Designing an antibody Fv against the CRISPR protein Csm2

An arginine at the end of a helix, with a tyrosine and several nonpolar side chains nearby, marks this site on Csm2, a bacterial CRISPR system protein. The binder is an antibody Fv with a heavy chain (HC) and a light chain (LC), each numbered sequentially. All structures and binding changes here come from computational prediction, and none is measured.

Target sequence: MNNINVQEKVEKYQNDKRYAVTTTQLRLLLSNAIIIKNKIQVETRKGDEISVKLANEIKYLLVKHIYQCGREPKVKNFDKEFHISEKIKEIGNSAKKFNDFYRYLEEIVAYMKYYESDK

Starting design: VH: EVQLLESGGGVVQPGGSLRLSCAASGFTISRDTFNWVRQAPGRGLEWVSAIRSRDGQTYYADSVKGRFTISRDNSKNTLYLQMNSLRAEDTAVYYCAKDLFFASPEDDEEDQAYWGQGTLVTVSS VL: DIVMTQSPLSLPVTPGEPASISCRSSQSLSELLAVYFFDWYLQKPGQSPQLLIYLGGIRSSGVPDRFSGSGSGTDFTLKISRVEAEDVGVYYCMQIDLFKSTFGQGTRLEIK

Predicted complex (target, then binder):
């Protein structure tokens, strides 16, 4: 079993547009994630631990995402393919883990847009 | 001032057809999941059908599958339920319901689910 | 379809006292990371239903914190810590499995 990088994984995932989620369907997730990212960037803190308020916003990001997974098959399939809900839960109160998650999500979206226009 | 308003109910004979409408105002229906839920007189709630957000995937309770069709017309901001081959057990108040909406962080709106007031369908000979 | 069984079906309560409503599914419910696709609704007299609790335990906007939800697997509970007159109505649980839904039969809460 090889470690497939994000680009390869997105390419294979996007092969069947009937099942693949669009970036528009992810807009709720993406818009909330960038707002939290910006809040983390401007927060004054010692070390890696974000405030309780921001940690609760990340928990609510997870809540919104899980809710959509229960209502939209394509969002659920996206979650299963890229482990989004698991990664959000693992963030806890870590600024570094949130930034790693945001970078991962940003990379997925960039390749999704690339392969959407390639066809 | 978000509102869902059902219409199209009435009295119909068994085997007949009706089309219910659910007009939305104060928001755009294209991005959200909608449901039809019915309540027979003196009875509890029964989920009937759903249409998912942008991709339009539809789902039906076994009791109505093959007879009812949910659809939407984004240009009219309206959800529909086409009911064919109606039976006496379809007699109910039919509610249009929008799944929980998560407002944009930039908006003043709160995260909310919405229900219409219902429209009565009576199937009797 | 999954059957949702509520108990009690009728629940008379003295104002200020706690209330508890149980919902049991015929099989384990769909979930993600142990979060269940399971909601609670209230239908007040003469009104349309309203969402109270979603994902098993999260209050919808505007719902007082005296309402709480819990449970897992097949057994779920709605609790009201101190019942008020405005809480009168019929309470329904609802599950989502493979994007289809089923309601319980309802619990009528009444003030003694």
């Amino acid at each position: 079993m090889n470690n497939i990088n994000v680009q390869e994984k997105v390419e294979k995932y996007q092969n069947d547009k009937r099942y693949a989620v669009t970036t528009t369907q992810l807009r709720l997730l993406l818009s909330n994630a960038i707002i939290i990212k910006n809040k983390i960037q401007v927060e004054t803190r010692k070390g890696d631990e974000i405030s309780v308020k921001l940690a609760n916003e990340i928990k609510y990001l997870l809540v919104k995402h899980i809710y959509q997974c229960g209502r939209e098959p394509k969002v659920k399939n996206f979650d299963k393919e890229f482990h989004i809900s698991e990664k959000i839960k693992e963030i806890g109160n870590s600024a570094k883990k949130f930034n790693d998650f945001y970078r991962y999500l940003e990379e997925i979206v960039a390749y999704m847009k690339y392969y959407e226009s390639d066809k | 001032e978000v509102q869902l308003l059902e219409s199209g109910g009435g009295v119909v004979q068994p085997g007949g057809s009706l089309r219910l409408s659910c007009a939305a105002s104060g928001f755009t229906i294209s991005r959200d999941t909608f449901n039809w839920v019915r309540q027979a007189p003196g009875r509890g709630l029964e989920w009937v059908s759903a249409i998912r957000s942008r991709d339009g995937q539809t789902y039906y309770a076994d009791s109505v599958k093959g007879r009812f069709t949910i659809s939407r017309d984004n240009s009219k901001n309206t959800l529909y339920l086409q009911m064919n081959s109606l039976r006496a057990e379809d007699t109910a108040v039919y509610y249009c319901a929008k799944d929980l909406f998560f407002a944009s962080p930039e908006d003043d709106e709160e995260d909310q689910a919405y229900w219409g007031q219902g429209t009565l369908v009576t199937v009797s000979s | 379809d999954i059957v949702m069984t509520q108990s009690p079906l009728s629940l008379p309560v003295t104002p200020g006292e706690p209330a508890s409503i149980s919902c049991r599914s015929s099989q384990s419910l769909s979930e993600l990371l142990a979060v269940y696709f399971f909601d609670w609704y209230l239908q007040k007299p003469g009104q349309s239903p309203q969402l109270l609790i979603y994902l098993g335990g999260i209050r919808s906007s505007g719902v007082p914190d005296r309402f709480s939800g819990s449970g897992s697997g097949t057994d779920f509970t709605l609790k009201i810590s101190r019942v008020e007159a405005e809480d009168v109505g019929v309470y329904y649980c609802m599950q989502i499995d493979l994007f289809k839904s089923t309601f319980g039969q309802g619990t009528r809460l009444e003030i003694k």

In the starting model, the target's Arg71 meets both antibody chains, while its Val63, Ile66 and Tyr67 form a patch covered largely by the LC. Each candidate is built from the best design so far, the incumbent, and compared with it.

Is LC F37Y an upgrade over the incumbent for binding? No, it is predicted to be a large downgrade. In CDR-L1, Phe37 rests against the target's Ile66 and Gly70, and with tyrosine there the complex has no reliable pose. The added hydroxyl may find neither room nor a polar partner.

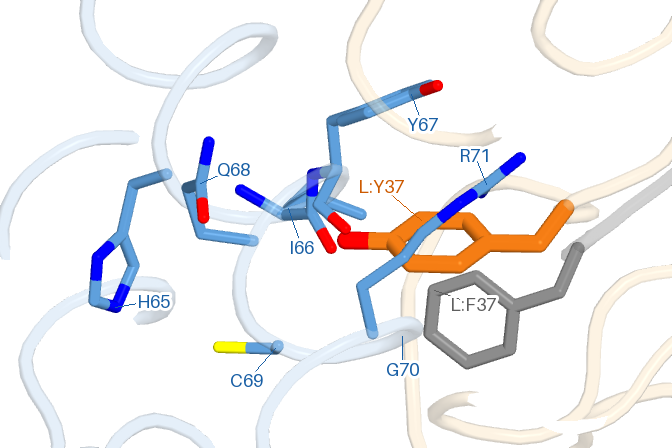
LC F37Y is overlaid on the incumbent's pose near target Ile66 and Gly70, with the old side chain gray, the new one orange and target residues blue. Dashes in these pictures mark polar contacts in a single prediction; the description keeps to bonds found in a majority of the models.

How would you characterise the impact of HC D99A on the bound state? The modelled complex is greatly destabilised. Asp99 in CDR-H3 forms a salt bridge with the target's Arg71, and the alanine variant cannot be placed with confidence. Removing a negative charge beside the arginine is the likely cost.

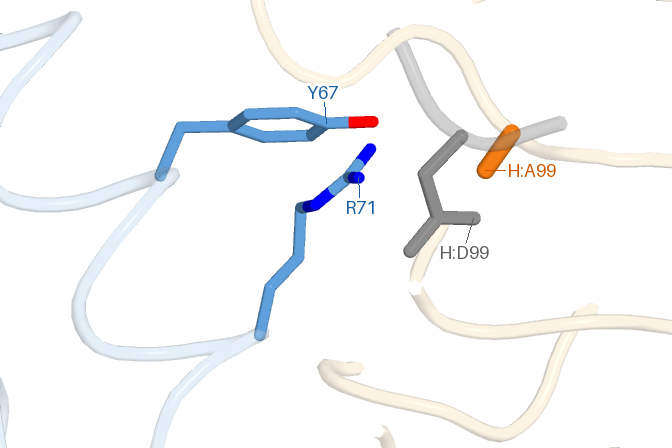
HC D99A is shown with target Tyr67 and Arg71.

Is the LC D39Q candidate a stronger or weaker binder than the incumbent? Far weaker, by prediction. Asp39 in CDR-L1 also pairs with the target's Arg71, and no dependable pose emerges once it is replaced. Glutamine can form hydrogen bonds, but it is longer and neutral, so it probably makes a poor substitute.

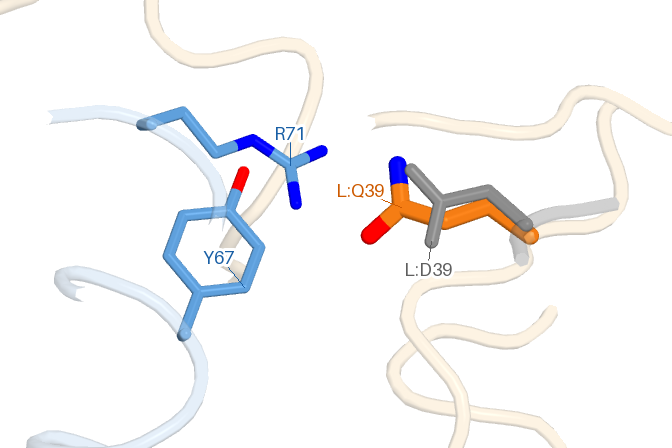
LC D39Q is overlaid on the incumbent's pose beside target Tyr67 and Arg71.

Does LC D39S upgrade the incumbent's binding? No, the prediction is a steep downgrade. Serine gives up the same salt bridge to target Arg71, leaving the binding geometry uncertain. Since a small polar residue fails as a longer one does, charge seems to be what matters.

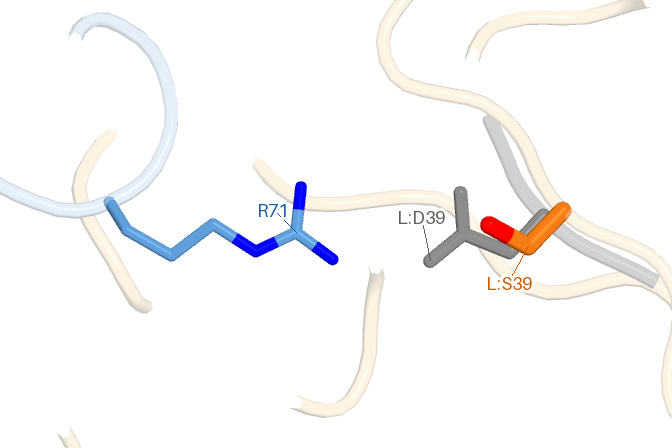
LC D39S is overlaid on the incumbent's pose beside target Arg71.

What does LC L33Y do to the bound state? It is predicted to destabilise it. Leu33 in CDR-L1 lies against the target's Ser85 and Glu86, whereas the tyrosine variant has no trustworthy placement. The ring may be too bulky for that spot.

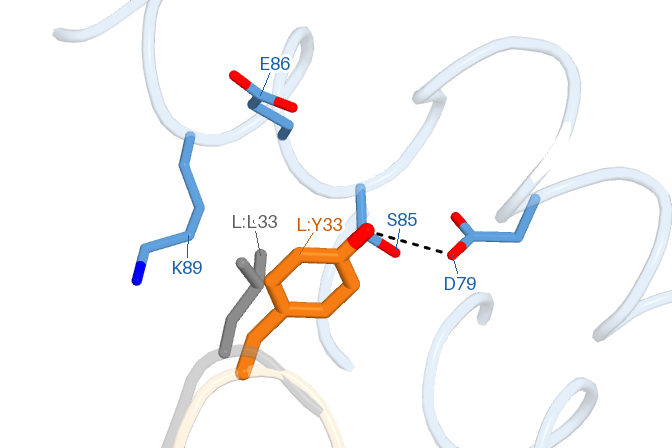
LC L33Y is shown with target Asp79, Ser85, Glu86 and Lys89.

Does the HC T33N candidate bind more strongly or more weakly than the incumbent? More strongly, as modelled, and it becomes the incumbent. Thr33 in CDR-H1 only grazes the target's Arg71, and asparagine grazes both Arg71 and Glu72. The larger shift is in CDR-H3, where HC Phe101 settles against target Tyr60, Lys64 and Tyr67, while HC Phe102 leaves target Leu28, Tyr60 and Lys64. The gain may therefore come indirectly, through repacking of that loop.

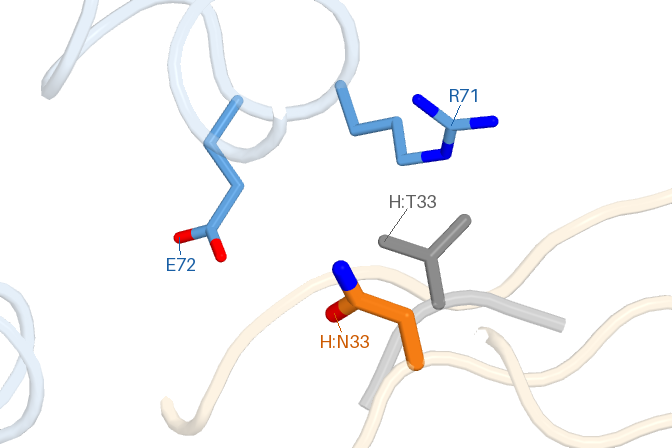
HC T33N is shown with target Arg71 and Glu72.

With HC Asn33 in place, is LC F37Y an upgrade? No, it is again a large predicted downgrade. LC Phe37 still covers target Ile66 and Gly70, and tyrosine again yields no credible pose, suggesting that the hydroxyl is unwelcome in either background.

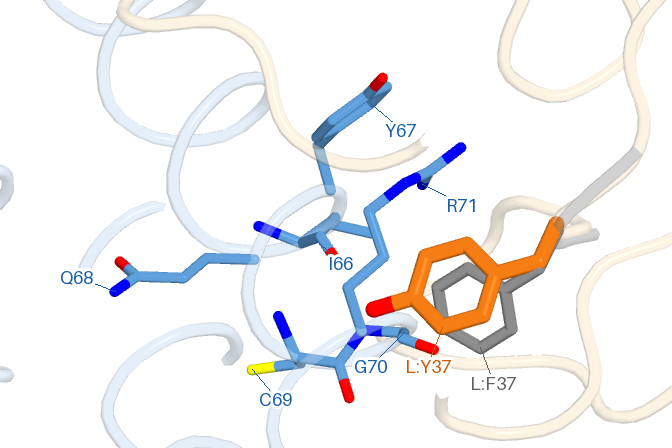
LC F37Y is overlaid on the incumbent's pose near target Ile66, Cys69 and Gly70.

How does LC L55A affect the bound state? The computed complex is severely destabilised. Leu55 in CDR-L2 sits against the target's Ile66 and Tyr67, and the alanine variant has no well-defined placement. A methyl group is presumably too short to cover this hydrophobic surface.

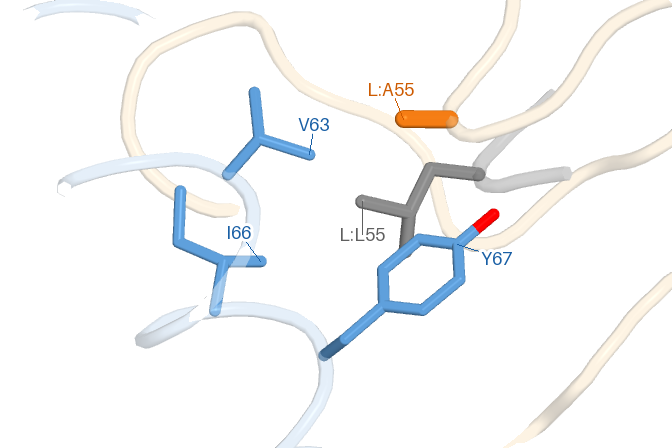
LC L55A is shown with target Val63, Ile66 and Tyr67.

Is the LC Y54V candidate stronger or weaker than the incumbent? Its predicted binding is much weaker. Although LC Tyr54 is a framework residue, it contacts the target's Val63 and Tyr67. With valine the pose is unresolved, perhaps because a short, branched side chain cannot span what the ring does.

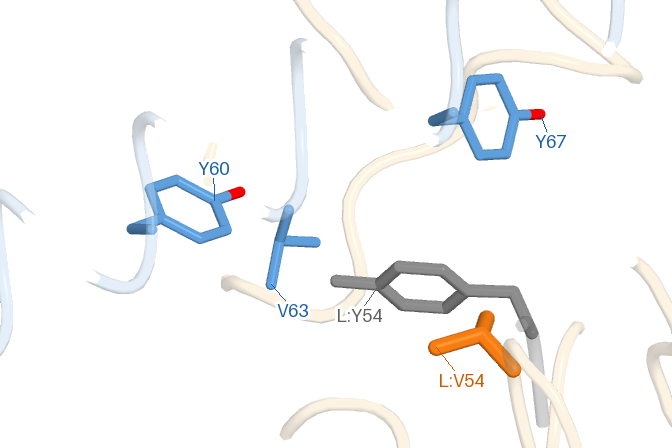
LC Y54V is overlaid on the incumbent's pose near target Tyr60, Val63 and Tyr67.

Is HC R54W a step up for binding? No, it is a predicted step down. Arg54 in CDR-H2 only brushes the target's Thr24, while tryptophan presses against Gln25, Leu28, Gln68 and Glu72. Elsewhere, the incumbent's salt bridge between HC Glu106 and target Arg27 disappears. That loss may outweigh the new packing, so broader contact at one position need not improve the whole interface.

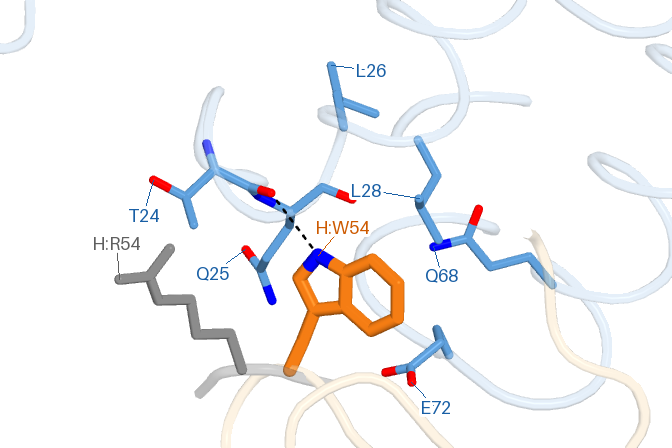
HC R54W is shown with target Thr24, Gln25, Leu28, Gln68 and Glu72.

What is the impact of HC L100N on the bound state? It is strongly destabilised in the prediction. Leu100 in CDR-H3 leans on the target's Tyr67 and hydrogen-bonds to it through the backbone. Asparagine could in principle keep that bond, yet the variant has no convincing pose, which points to the nonpolar side chain as the important loss.

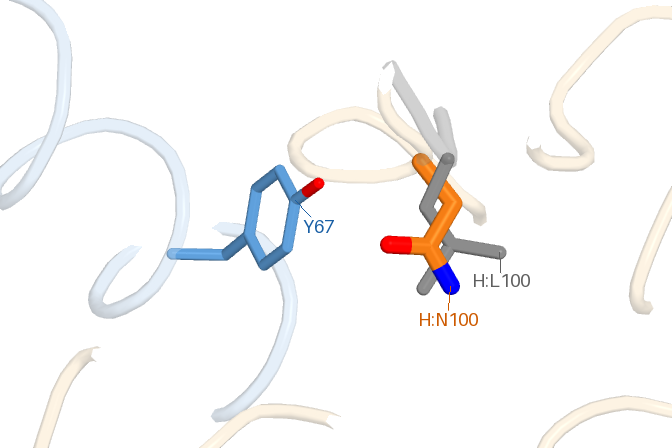
HC L100N is overlaid on the incumbent's pose beside target Tyr67.

Does HC E106Y make a stronger or weaker binder? A far weaker one is predicted. Glu106 in CDR-H3 forms a salt bridge with the target's Arg27, and the tyrosine variant cannot be positioned reliably. Lost charge, added bulk or both could be responsible.

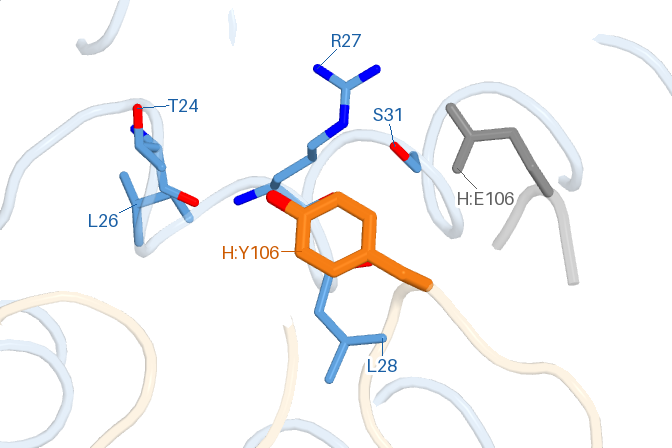
HC E106Y is overlaid on the incumbent's pose near target Arg27, Leu28 and Ser31.

Is LC Y54L an upgrade over the incumbent? No, computed binding drops sharply. Leucine keeps this framework position's contact with target Tyr67 but loses Val63. HC Arg52 also loses its packing against target Arg71 and its hydrogen bond to that residue's backbone, and HC Asp111 loses its hydrogen bond to target Tyr60. Together with the valine result, this suggests that the tyrosine helps seat the whole Fv in a way that hydrophobicity alone does not.

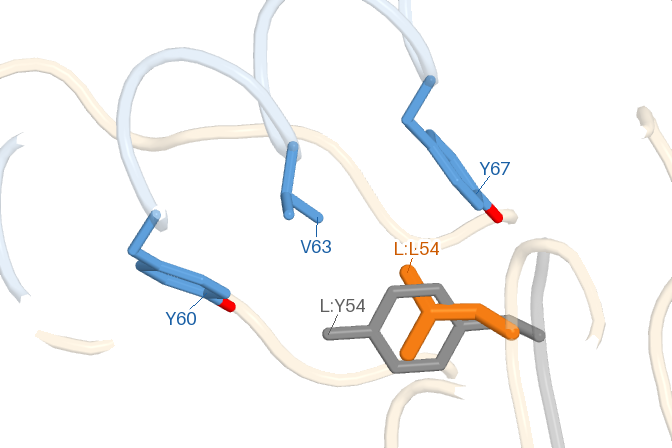
LC Y54L is shown with target Tyr60, Val63 and Tyr67.

How would you characterise the effect of LC S101E on the bound state? The modelled complex is stabilised, and this candidate becomes the incumbent. Neither serine nor glutamate at this CDR-L3 position touches the target consistently, so the contacts do not explain the gain.

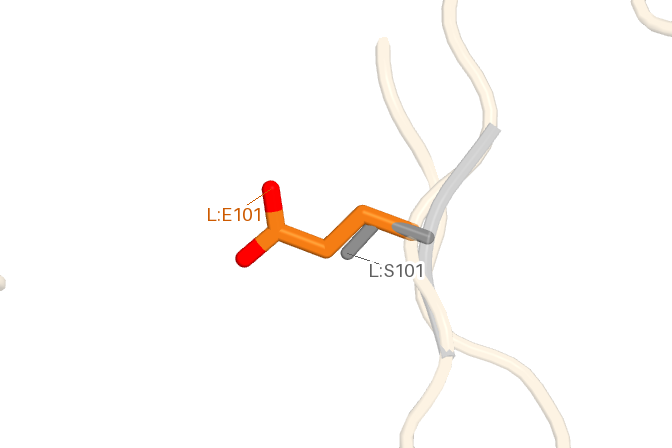
LC S101E is shown with no target residue close enough to draw.

Is the LC L55F candidate a stronger or weaker binder than the incumbent? Weaker, by prediction. At this CDR-L2 position, leucine and phenylalanine both contact the target's Val63, Ile66 and Tyr67. The unchanged partners offer no explanation, though the larger, flatter ring may fit less well.

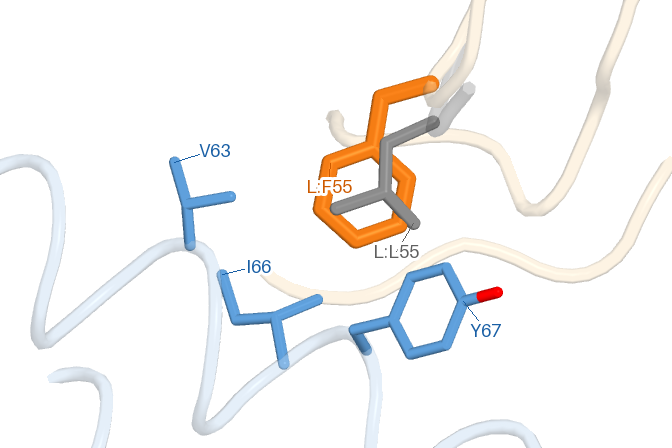
LC L55F is shown with target Val63, Ile66 and Tyr67.

The best design overall carries HC T33N and LC S101E. Its predicted binding is far better than that of the starting design, and its interface is modelled with moderate confidence.

Final design: VH: EVQLLESGGGVVQPGGSLRLSCAASGFTISRDNFNWVRQAPGRGLEWVSAIRSRDGQTYYADSVKGRFTISRDNSKNTLYLQMNSLRAEDTAVYYCAKDLFFASPEDDEEDQAYWGQGTLVTVSS VL: DIVMTQSPLSLPVTPGEPASISCRSSQSLSELLAVYFFDWYLQKPGQSPQLLIYLGGIRSSGVPDRFSGSGSGTDFTLKISRVEAEDVGVYYCMQIDLFKETFGQGTRLEIK

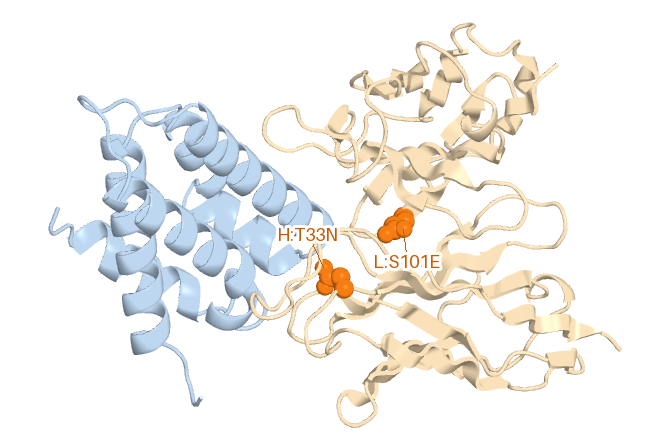
The whole final complex is shown with the target pale blue, the binder pale orange and the side chains changed by HC T33N and LC S101E as orange spheres.

The predictions favor a binder that brings negative charge to the target's Arg71. LC Asp39 supplies a salt bridge that neither neutral replacement makes up for. HC Asp99 is also worth keeping, although in the final model it lies against target Tyr67 instead of pairing with Arg71. Likewise, HC Glu106 is preferred to tyrosine, even though its bridge to target Arg27 is absent from the final contacts.

Across the target's Val63, Ile66, Tyr67 and Gly70, the predictions favor closely fitted aromatic and aliphatic side chains: LC Phe37, LC Tyr54, LC Leu55 and HC Leu100. They also favor HC Asn33, which hydrogen-bonds to target Glu72 in the final model, and LC Glu101, whose benefit remains unexplained. The edits to avoid are those that neutralise the acids, add polarity at LC Phe37 or HC Leu100, shrink LC Tyr54 or LC Leu55, or put bulky rings in place of LC Leu33, LC Leu55 or HC Arg54.